# Tuning a minibinder against a bacterial DUF4157 domain-containing protein

The target, a DUF4157 domain-containing protein: MTILEQFDFLLPLASSWAEEQESMILRDGIALTEPRMVDAHTLGVGQPEEVRLLKVDAIPLSKDPFLQKAAQDTRLLSPLTTGLTLRYGIFIRSDCWGGRGLIAHELVHTTQYEKLGGITPFLKQYLYECITIGYPEAPMEQEAIKESSKLIEKPCGS

The starting minibinder: EDIEEVIEEFVELFKRVLSPENAENLEKFVRSEEFKEEFRENPKLAFAIILVLLFILLMSERQ

Co-folded model of the target and the binder:
Amino acid sequence: MTILEQFDFLLPLASSWAEEQESMILRDGIALTEPRMVDAHTLGVGQPEEVRLLKVDAIPLSKDPFLQKAAQDTRLLSPLTTGLTLRYGIFIRSDCWGGRGLIAHELVHTTQYEKLGGITPFLKQYLYECITIGYPEAPMEQEAIKESSKLIEKPCGS
Amino acid sequence: EDIEEVIEEFVELFKRVLSPENAENLEKFVRSEEFKEEFRENPKLAFAIILVLLFILLMSERQ
Repeated sequence: MTILEQFDFLLPLASSWAEEQESMILRDGIALTEPRMVDAHTLGVGQPEEVRLLKVDAIPLSKDPFLQKAAQDTRLLSPLTTGLTLRYGIFIRSDCWGGRGLIAHELVHTTQYEKLGGITPFLKQYLYECITIGYPEAPMEQEAIKESSKLIEKPCGS
Repeated sequence: EDIEEVIEEFVELFKRVLSPENAENLEKFVRSEEFKEEFRENPKLAFAIILVLLFILLMSERQ
């Protein structure tokens, strides 16, 4: 509880980082292809035309040298992170580019950003669930797994 | 705030919610003199960095 209260107080700074990343992706990324627009609609994305995908070899975290060094030291961006959703901006690692299942998973997170009303409420709820319930058991993560899996199934492949 | 108390709370959290490798890597980072120096200079920024790193690592645990 004390840690969670501290997170609430400090979430605006983490949100500023996420907004910076979204802005960069919206500037430099590309729109969904027509088939992925259909997927986004099926998944319930309210503003699918706002979504941008940015292909990266490594996720650029910030112009802050300390955060960039921390990311390198913890190996956040190397083989473990295939995609990351920041409301309408989605990073996709270059060797996973075009993966329908990965894009669908990230688009479910976009719907969660929309339902919760932005980046700060998303971060608060996502971190709260992961900290208190665990990952991947967190309901928001389970929703992303379940809804993207349902989308990828063929008509007969339940 | 007592930095050692904060660090121990974070380390216990990392061990609970992350894979052992990710928890160990993040523990080494928060115990480093670089992090402690940043925490002393700008504790709010240091906390935000931990939240960002935790968020990214949790997203990457999708295996």

All structures and binding changes here are computed predictions, and none has been checked by measurement.

## 1. Serine 60 to glycine

Changing the binder's serine 60 to glycine gives a mutant that ranks better than the starting design. Ser60, at the end of helix 4, rests against the target's Thr81, whereas glycine only grazes Thr81 and Leu80. The binder's Leu54 also gains a contact with the target's Ile131. Removing the side chain may let the helix settle more comfortably. This mutant becomes the template for further substitutions.

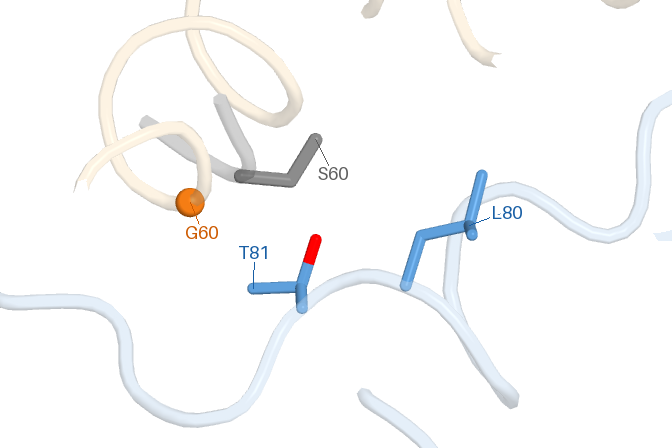
Serine 60 to glycine beside Leu80 and Thr81, with the old side chain gray, the new residue orange and target residues blue. Each close-up shows one of several predicted models, with close polar atoms joined by dashes; a bond that most other predictions lack is treated as absent in the text.

## 2. Valine 17 to tyrosine, glutamate 34 to arginine, leucine 53 to valine, glutamine 63 to glutamate

These four substitutions together rank far worse, and the binder cannot be placed reliably. In the template, Val17 brushes the target's Cys130, Ile131 and Tyr135, Glu34 meets its Lys69, and Leu53 its Leu76. Tyrosine might crowd the first site, arginine repel the lysine, or valine fall short of the leucine, but these possibilities cannot be separated. The template stays.

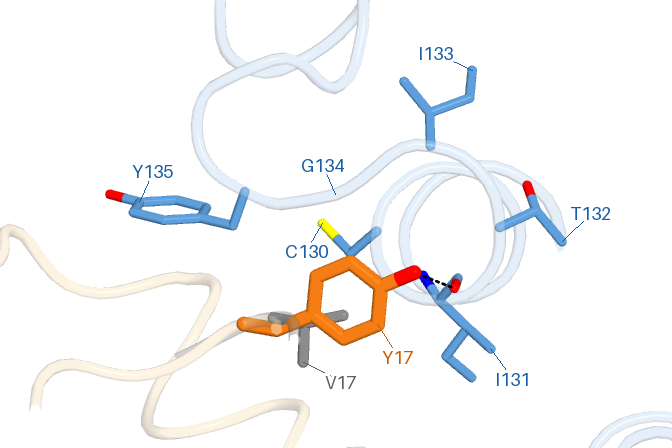
Valine 17 to tyrosine near the target's Cys130, Ile131 and Tyr135.

## 3. Phenylalanine 29 to tryptophan, glutamate 34 to aspartate, alanine 48 to serine, arginine 62 to histidine

This mutant ranks about level with the template and is set aside. In the binder's tail, His62 hydrogen-bonds to the target's His105, Glu106 and the backbones of Gly83 and Tyr135, where arginine made only glancing contacts. Ser48 adds a hydrogen bond to the target's Leu10 backbone. However, Trp29 loses the target's Thr74 and the shorter Asp34 loses its Lys69. Gains and losses may cancel.

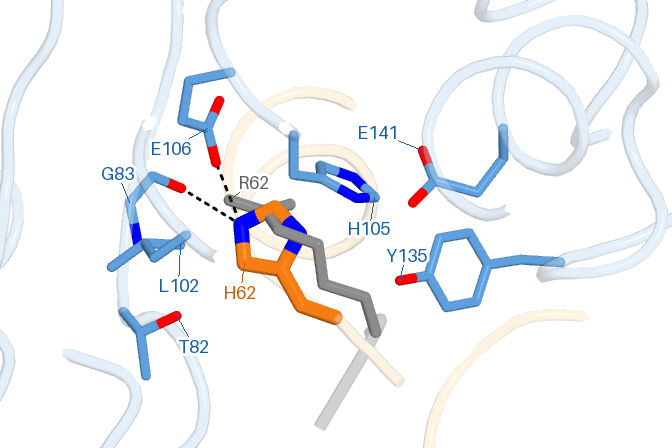
Arginine 62 to histidine among the target's Gly83, His105, Glu106 and Tyr135.

## 4. Leucine 57 to phenylalanine

With leucine 57 changed to phenylalanine, predicted binding is essentially unchanged. The helix 4 leucine skims the target's Leu76 and Leu80, while the ring lies against its Thr74. This lightly engaged position seems to accept extra bulk without profiting from it, and leucine is kept.

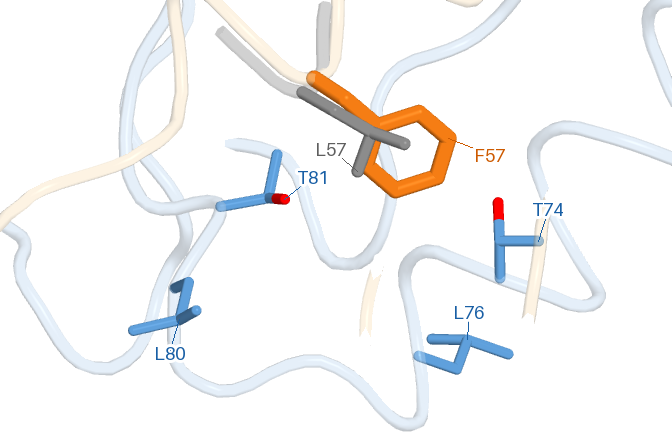
Leucine 57 to phenylalanine near the target's Thr74, Leu76 and Leu80.

## 5. Valine 52 to alanine

Valine 52 to alanine is predicted to bind far more weakly. The valine, midway along helix 4, nestles against the target's Ala14, Trp17 and Leu67, and the mutant has no dependable bound structure. Alanine probably leaves this hydrophobic pocket underfilled. Valine stays.

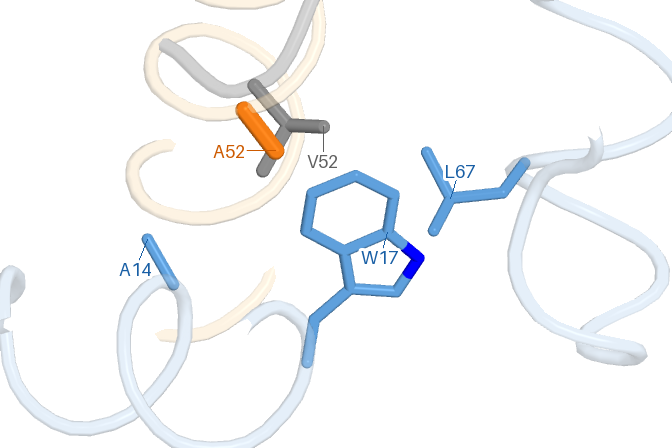
Valine 52 to alanine facing the target's Ala14, Trp17 and Leu67.

## 6. Valine 52 to tyrosine, leucine 57 to valine

The pair ranks far worse and is dropped, again leaving the binder's placement uncertain. Tyrosine may be too large and polar for the pocket at the target's Trp17. Since the binder's Leu57 makes only light contact, position 52 is the likelier cause, although valine at 57 could also weaken the helix.

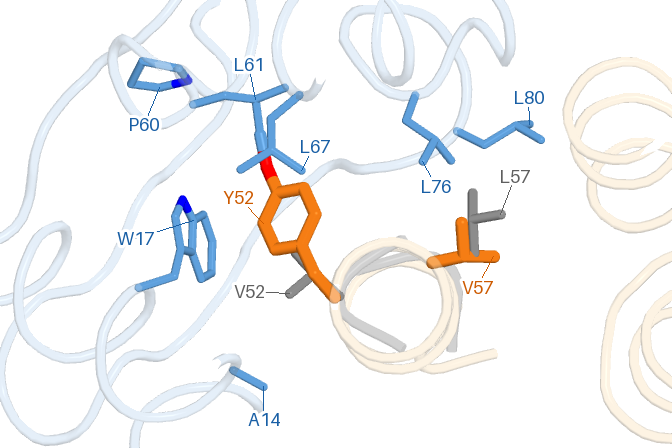
Valine 52 to tyrosine and leucine 57 to valine, with the target's Ala14, Trp17, Leu67, Leu76 and Leu80.

## 7. Phenylalanine 10 to leucine

Changing phenylalanine 10 to leucine leaves the ranking about where it was. In this template the helix 1 phenylalanine has no consistent partner on the target. Leucine reaches the target's Ile3, and the binder's Leu51 and Leu54 pick up hydrophobic contacts, yet no advantage follows. Phenylalanine is retained.

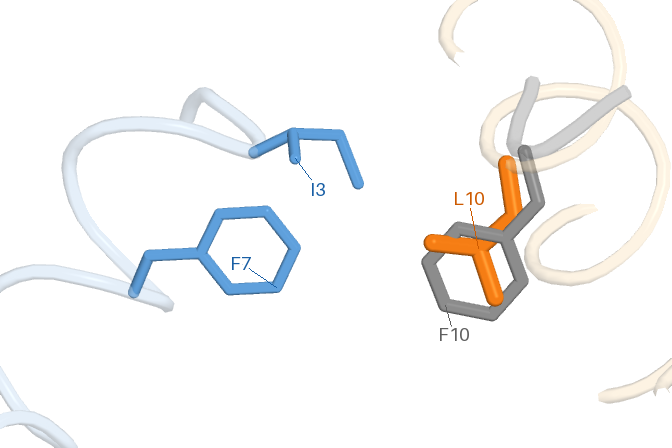
Phenylalanine 10 to leucine beside the target's Ile3 and Phe7.

## 8. Leucine 13 to phenylalanine, asparagine 25 to serine, phenylalanine 29 to leucine, leucine 53 to glutamine

This combination ranks worse, yields no trustworthy complex and is discarded. The template's Leu13 sits against the target's Ile3 and Ile131, while Asn25, Phe29 and Leu53 line the target's stretch from Ala70 to Leu80. Polar glutamine facing the target's Leu76 is a plausible liability, but any of the four could contribute.

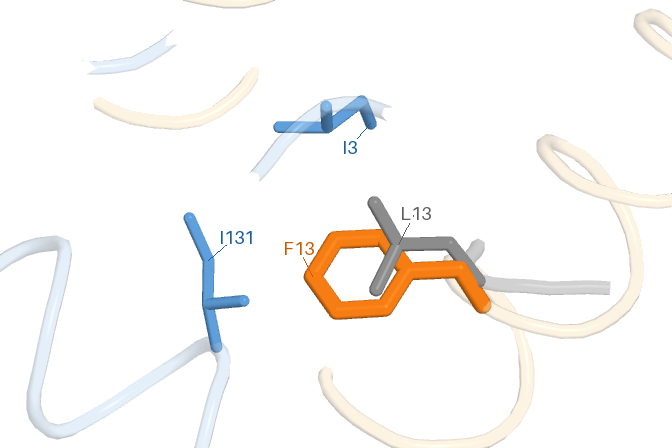
Leucine 13 to phenylalanine near the target's Ile3 and Ile131.

## 9. Alanine 48 to serine

On its own, alanine 48 to serine makes no clear difference to predicted binding. Both small side chains lie against the target's Leu13, and the hydrogen bond seen in mutant 3 does not reappear. The hydroxyl seems merely tolerated, and the template is unchanged.

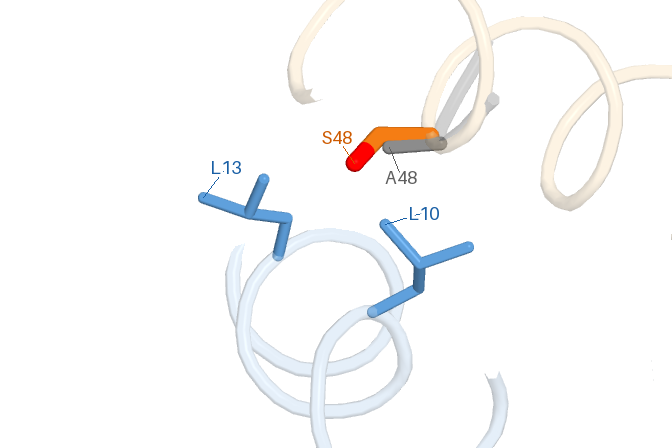
Alanine 48 to serine beside the target's Leu10 and Leu13.

## 10. Phenylalanine 29 to isoleucine, valine 52 to isoleucine, glutamate 61 to glutamine, glutamine 63 to arginine

Tighter binding is predicted for this mutant, which becomes the template. Ile52 keeps the target's Ala14, Trp17 and Leu67 as partners, and its extra carbon may fill the pocket more snugly without the bulk of tyrosine. In helix 2, Ile29 trades the target's Ala70 and Thr74 for Leu77. In the tail, Gln61 still touches the target's Tyr135, and Arg63 finds no lasting partner. The gain belongs to the four as a group.

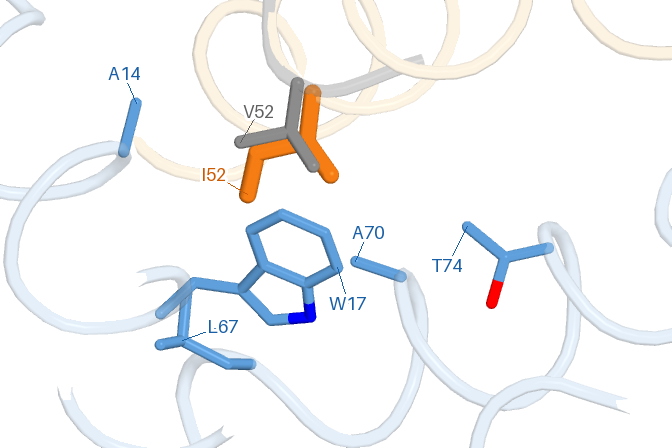
Valine 52 to isoleucine among the target's Ala14, Trp17 and Leu67.

## 11. Leucine 57 to phenylalanine, methionine 59 to glutamine

This double mutant is predicted to bind more weakly and is not kept. Met59, late in helix 4, reaches the target's Leu84, Thr85, His109, Phe122 and Tyr126, while glutamine retains only Leu84. An amide probably suits this largely nonpolar cavity poorly. Phenylalanine at 57 was harmless earlier, which points toward position 59, but here it loses a contact with the target's Leu77 and may share the blame.

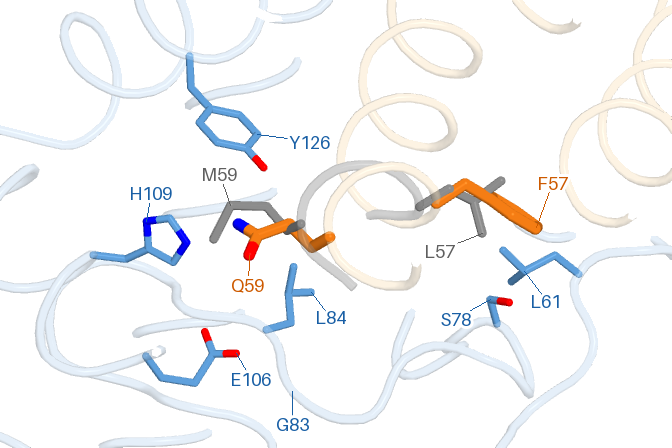
Methionine 59 to glutamine and leucine 57 to phenylalanine, with the target's Leu84, His109 and Tyr126.

## 12. Lysine 44 to arginine, alanine 48 to serine

Together these rank better, and both enter the template. Near the start of helix 4, Lys44 lies across the target's Phe9, Leu10 and Leu13. Arginine gives up Leu10 but hydrogen-bonds to the Phe9 backbone, a role suited to its guanidinium group. Ser48 still touches the target's Leu13, and the binder's Glu34 gains a hydrogen bond to the target's Gln72 backbone. Serine alone was neutral in an earlier template, so arginine is the likelier contributor, though it is never tested alone.

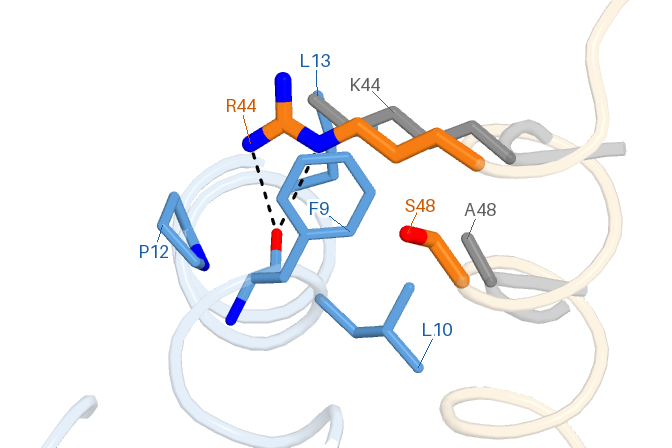
Lysine 44 to arginine and alanine 48 to serine along the target's Phe9, Leu10 and Leu13.

## 13. Leucine 58 to isoleucine

Leucine 58 to isoleucine ranks far worse, so leucine stays. Both touch the target's Cys130 and Tyr135, but the hydrogen bond from the binder's backbone to the target's Tyr126 disappears. Helix 2 also loses contacts with the target's Ala71, Leu76 and Leu80. Branching next to the backbone may shift helix 4, although the contacts only partly explain so large a drop.

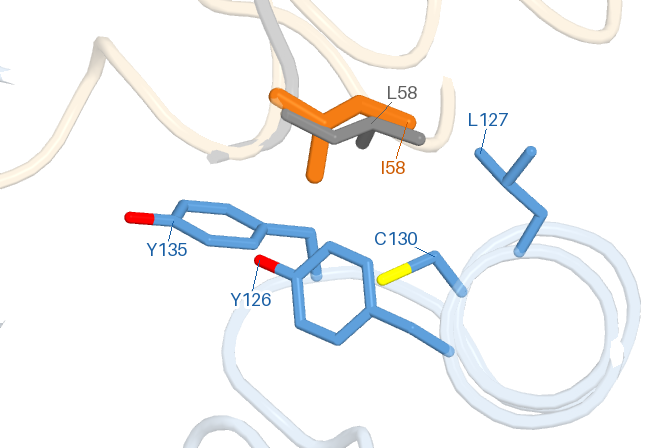
Leucine 58 to isoleucine beside the target's Tyr126, Cys130 and Tyr135.

## 14. Leucine 45 to phenylalanine

Weaker binding is predicted when leucine 45 becomes phenylalanine. The ring keeps the target's Phe66 but exchanges Lys69 for Asp64, and the binder's Asn25 and Ile29 lose contacts. The bulkier side chain may nudge helix 2 off the target. It is not carried forward.

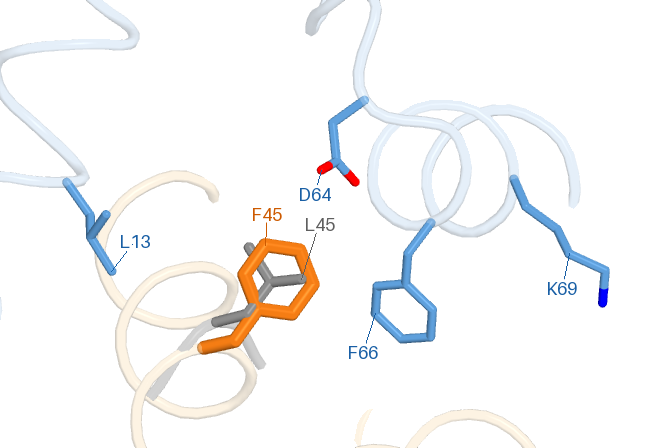
Leucine 45 to phenylalanine near the target's Asp64, Phe66 and Lys69.

## 15. Arginine 44 to asparagine, leucine 45 to proline, leucine 51 to methionine, leucine 54 to isoleucine

These helix 4 substitutions rank far worse and are dropped. Asn44 lacks the hydrogen bond to the target's Phe9, and Pro45 loses its Phe66 and Lys69. Met51 keeps the target's Phe7 but swaps Ile3 and Leu127 for Leu10, while neither residue at 54 makes steady contact. The losses at 44 and 45 look costly, but no single cause is isolated.

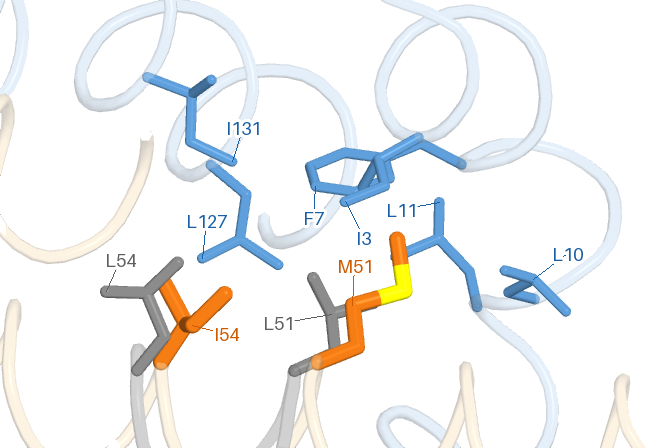
Leucine 51 to methionine and leucine 54 to isoleucine, with the target's Ile3, Phe7, Leu10 and Leu127.

## 16. Asparagine 25 to isoleucine

The asparagine 25 to isoleucine mutant ranks worse, and the template stands. Asn25 rests on the target's Leu76 and hydrogen-bonds to its backbone. Isoleucine cannot make that bond and only brushes the target's Thr74, Leu76 and Ser78, while the binder's Glu21 and Asn22 lose the target's Leu80. The amide appears to help anchor helix 2.

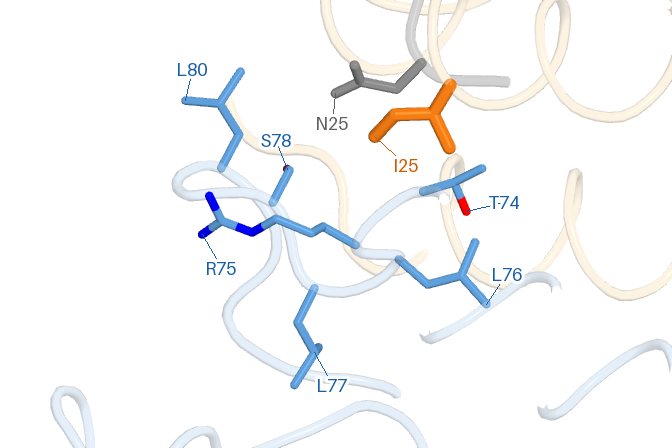
Asparagine 25 to isoleucine along the target's Thr74, Leu76 and Ser78.

## The resulting design

Mutant 12 is the best overall and ranks far better than the start, with a confidently modelled interface. It carries Ile29, Arg44, Ser48, Ile52, Gly60, Gln61 and Arg63.

Its sequence: EDIEEVIEEFVELFKRVLSPENAENLEKIVRSEEFKEEFRENPRLAFSIILILLFILLMGQRR

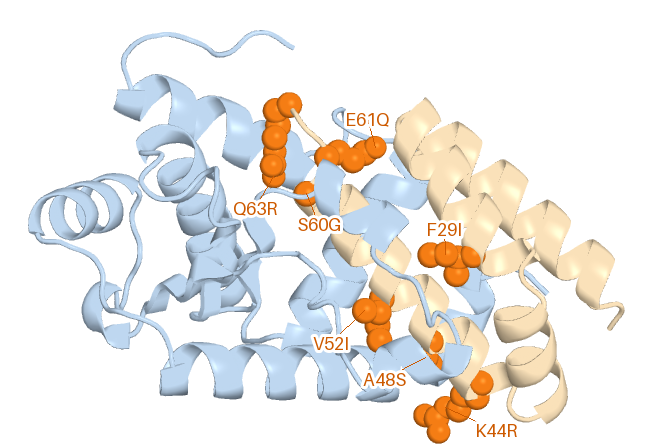
The final complex, with the target pale blue, the binder pale orange and side chains that differ from the start as orange spheres.

## What this target wants from a binder

The predictions favor a hydrophobic helix 4 with closely fitted side chains. Position 52 suits valine or isoleucine against the target's Ala14, Trp17 and Leu67. Leucine is preferred at 45, beside the target's Phe66, and at 58, beside its Cys130 and Tyr135. Methionine at 59 appears to suit the cavity around the target's Phe122 and Tyr126. The binder's Phe55 packs there too, though it is never varied.

Around this core, the predictions favor glycine at 60 and polar side chains that reach the target's backbone: asparagine at 25 and probably arginine at 44. Positions 10, 48 and 57 tolerate some change.

They disfavor alanine at 52, isoleucine at 25 or 58 and phenylalanine at 45. Tyrosine at 52, glutamine at 59 and proline at 45 are also suspect, although each appears only alongside other substitutions.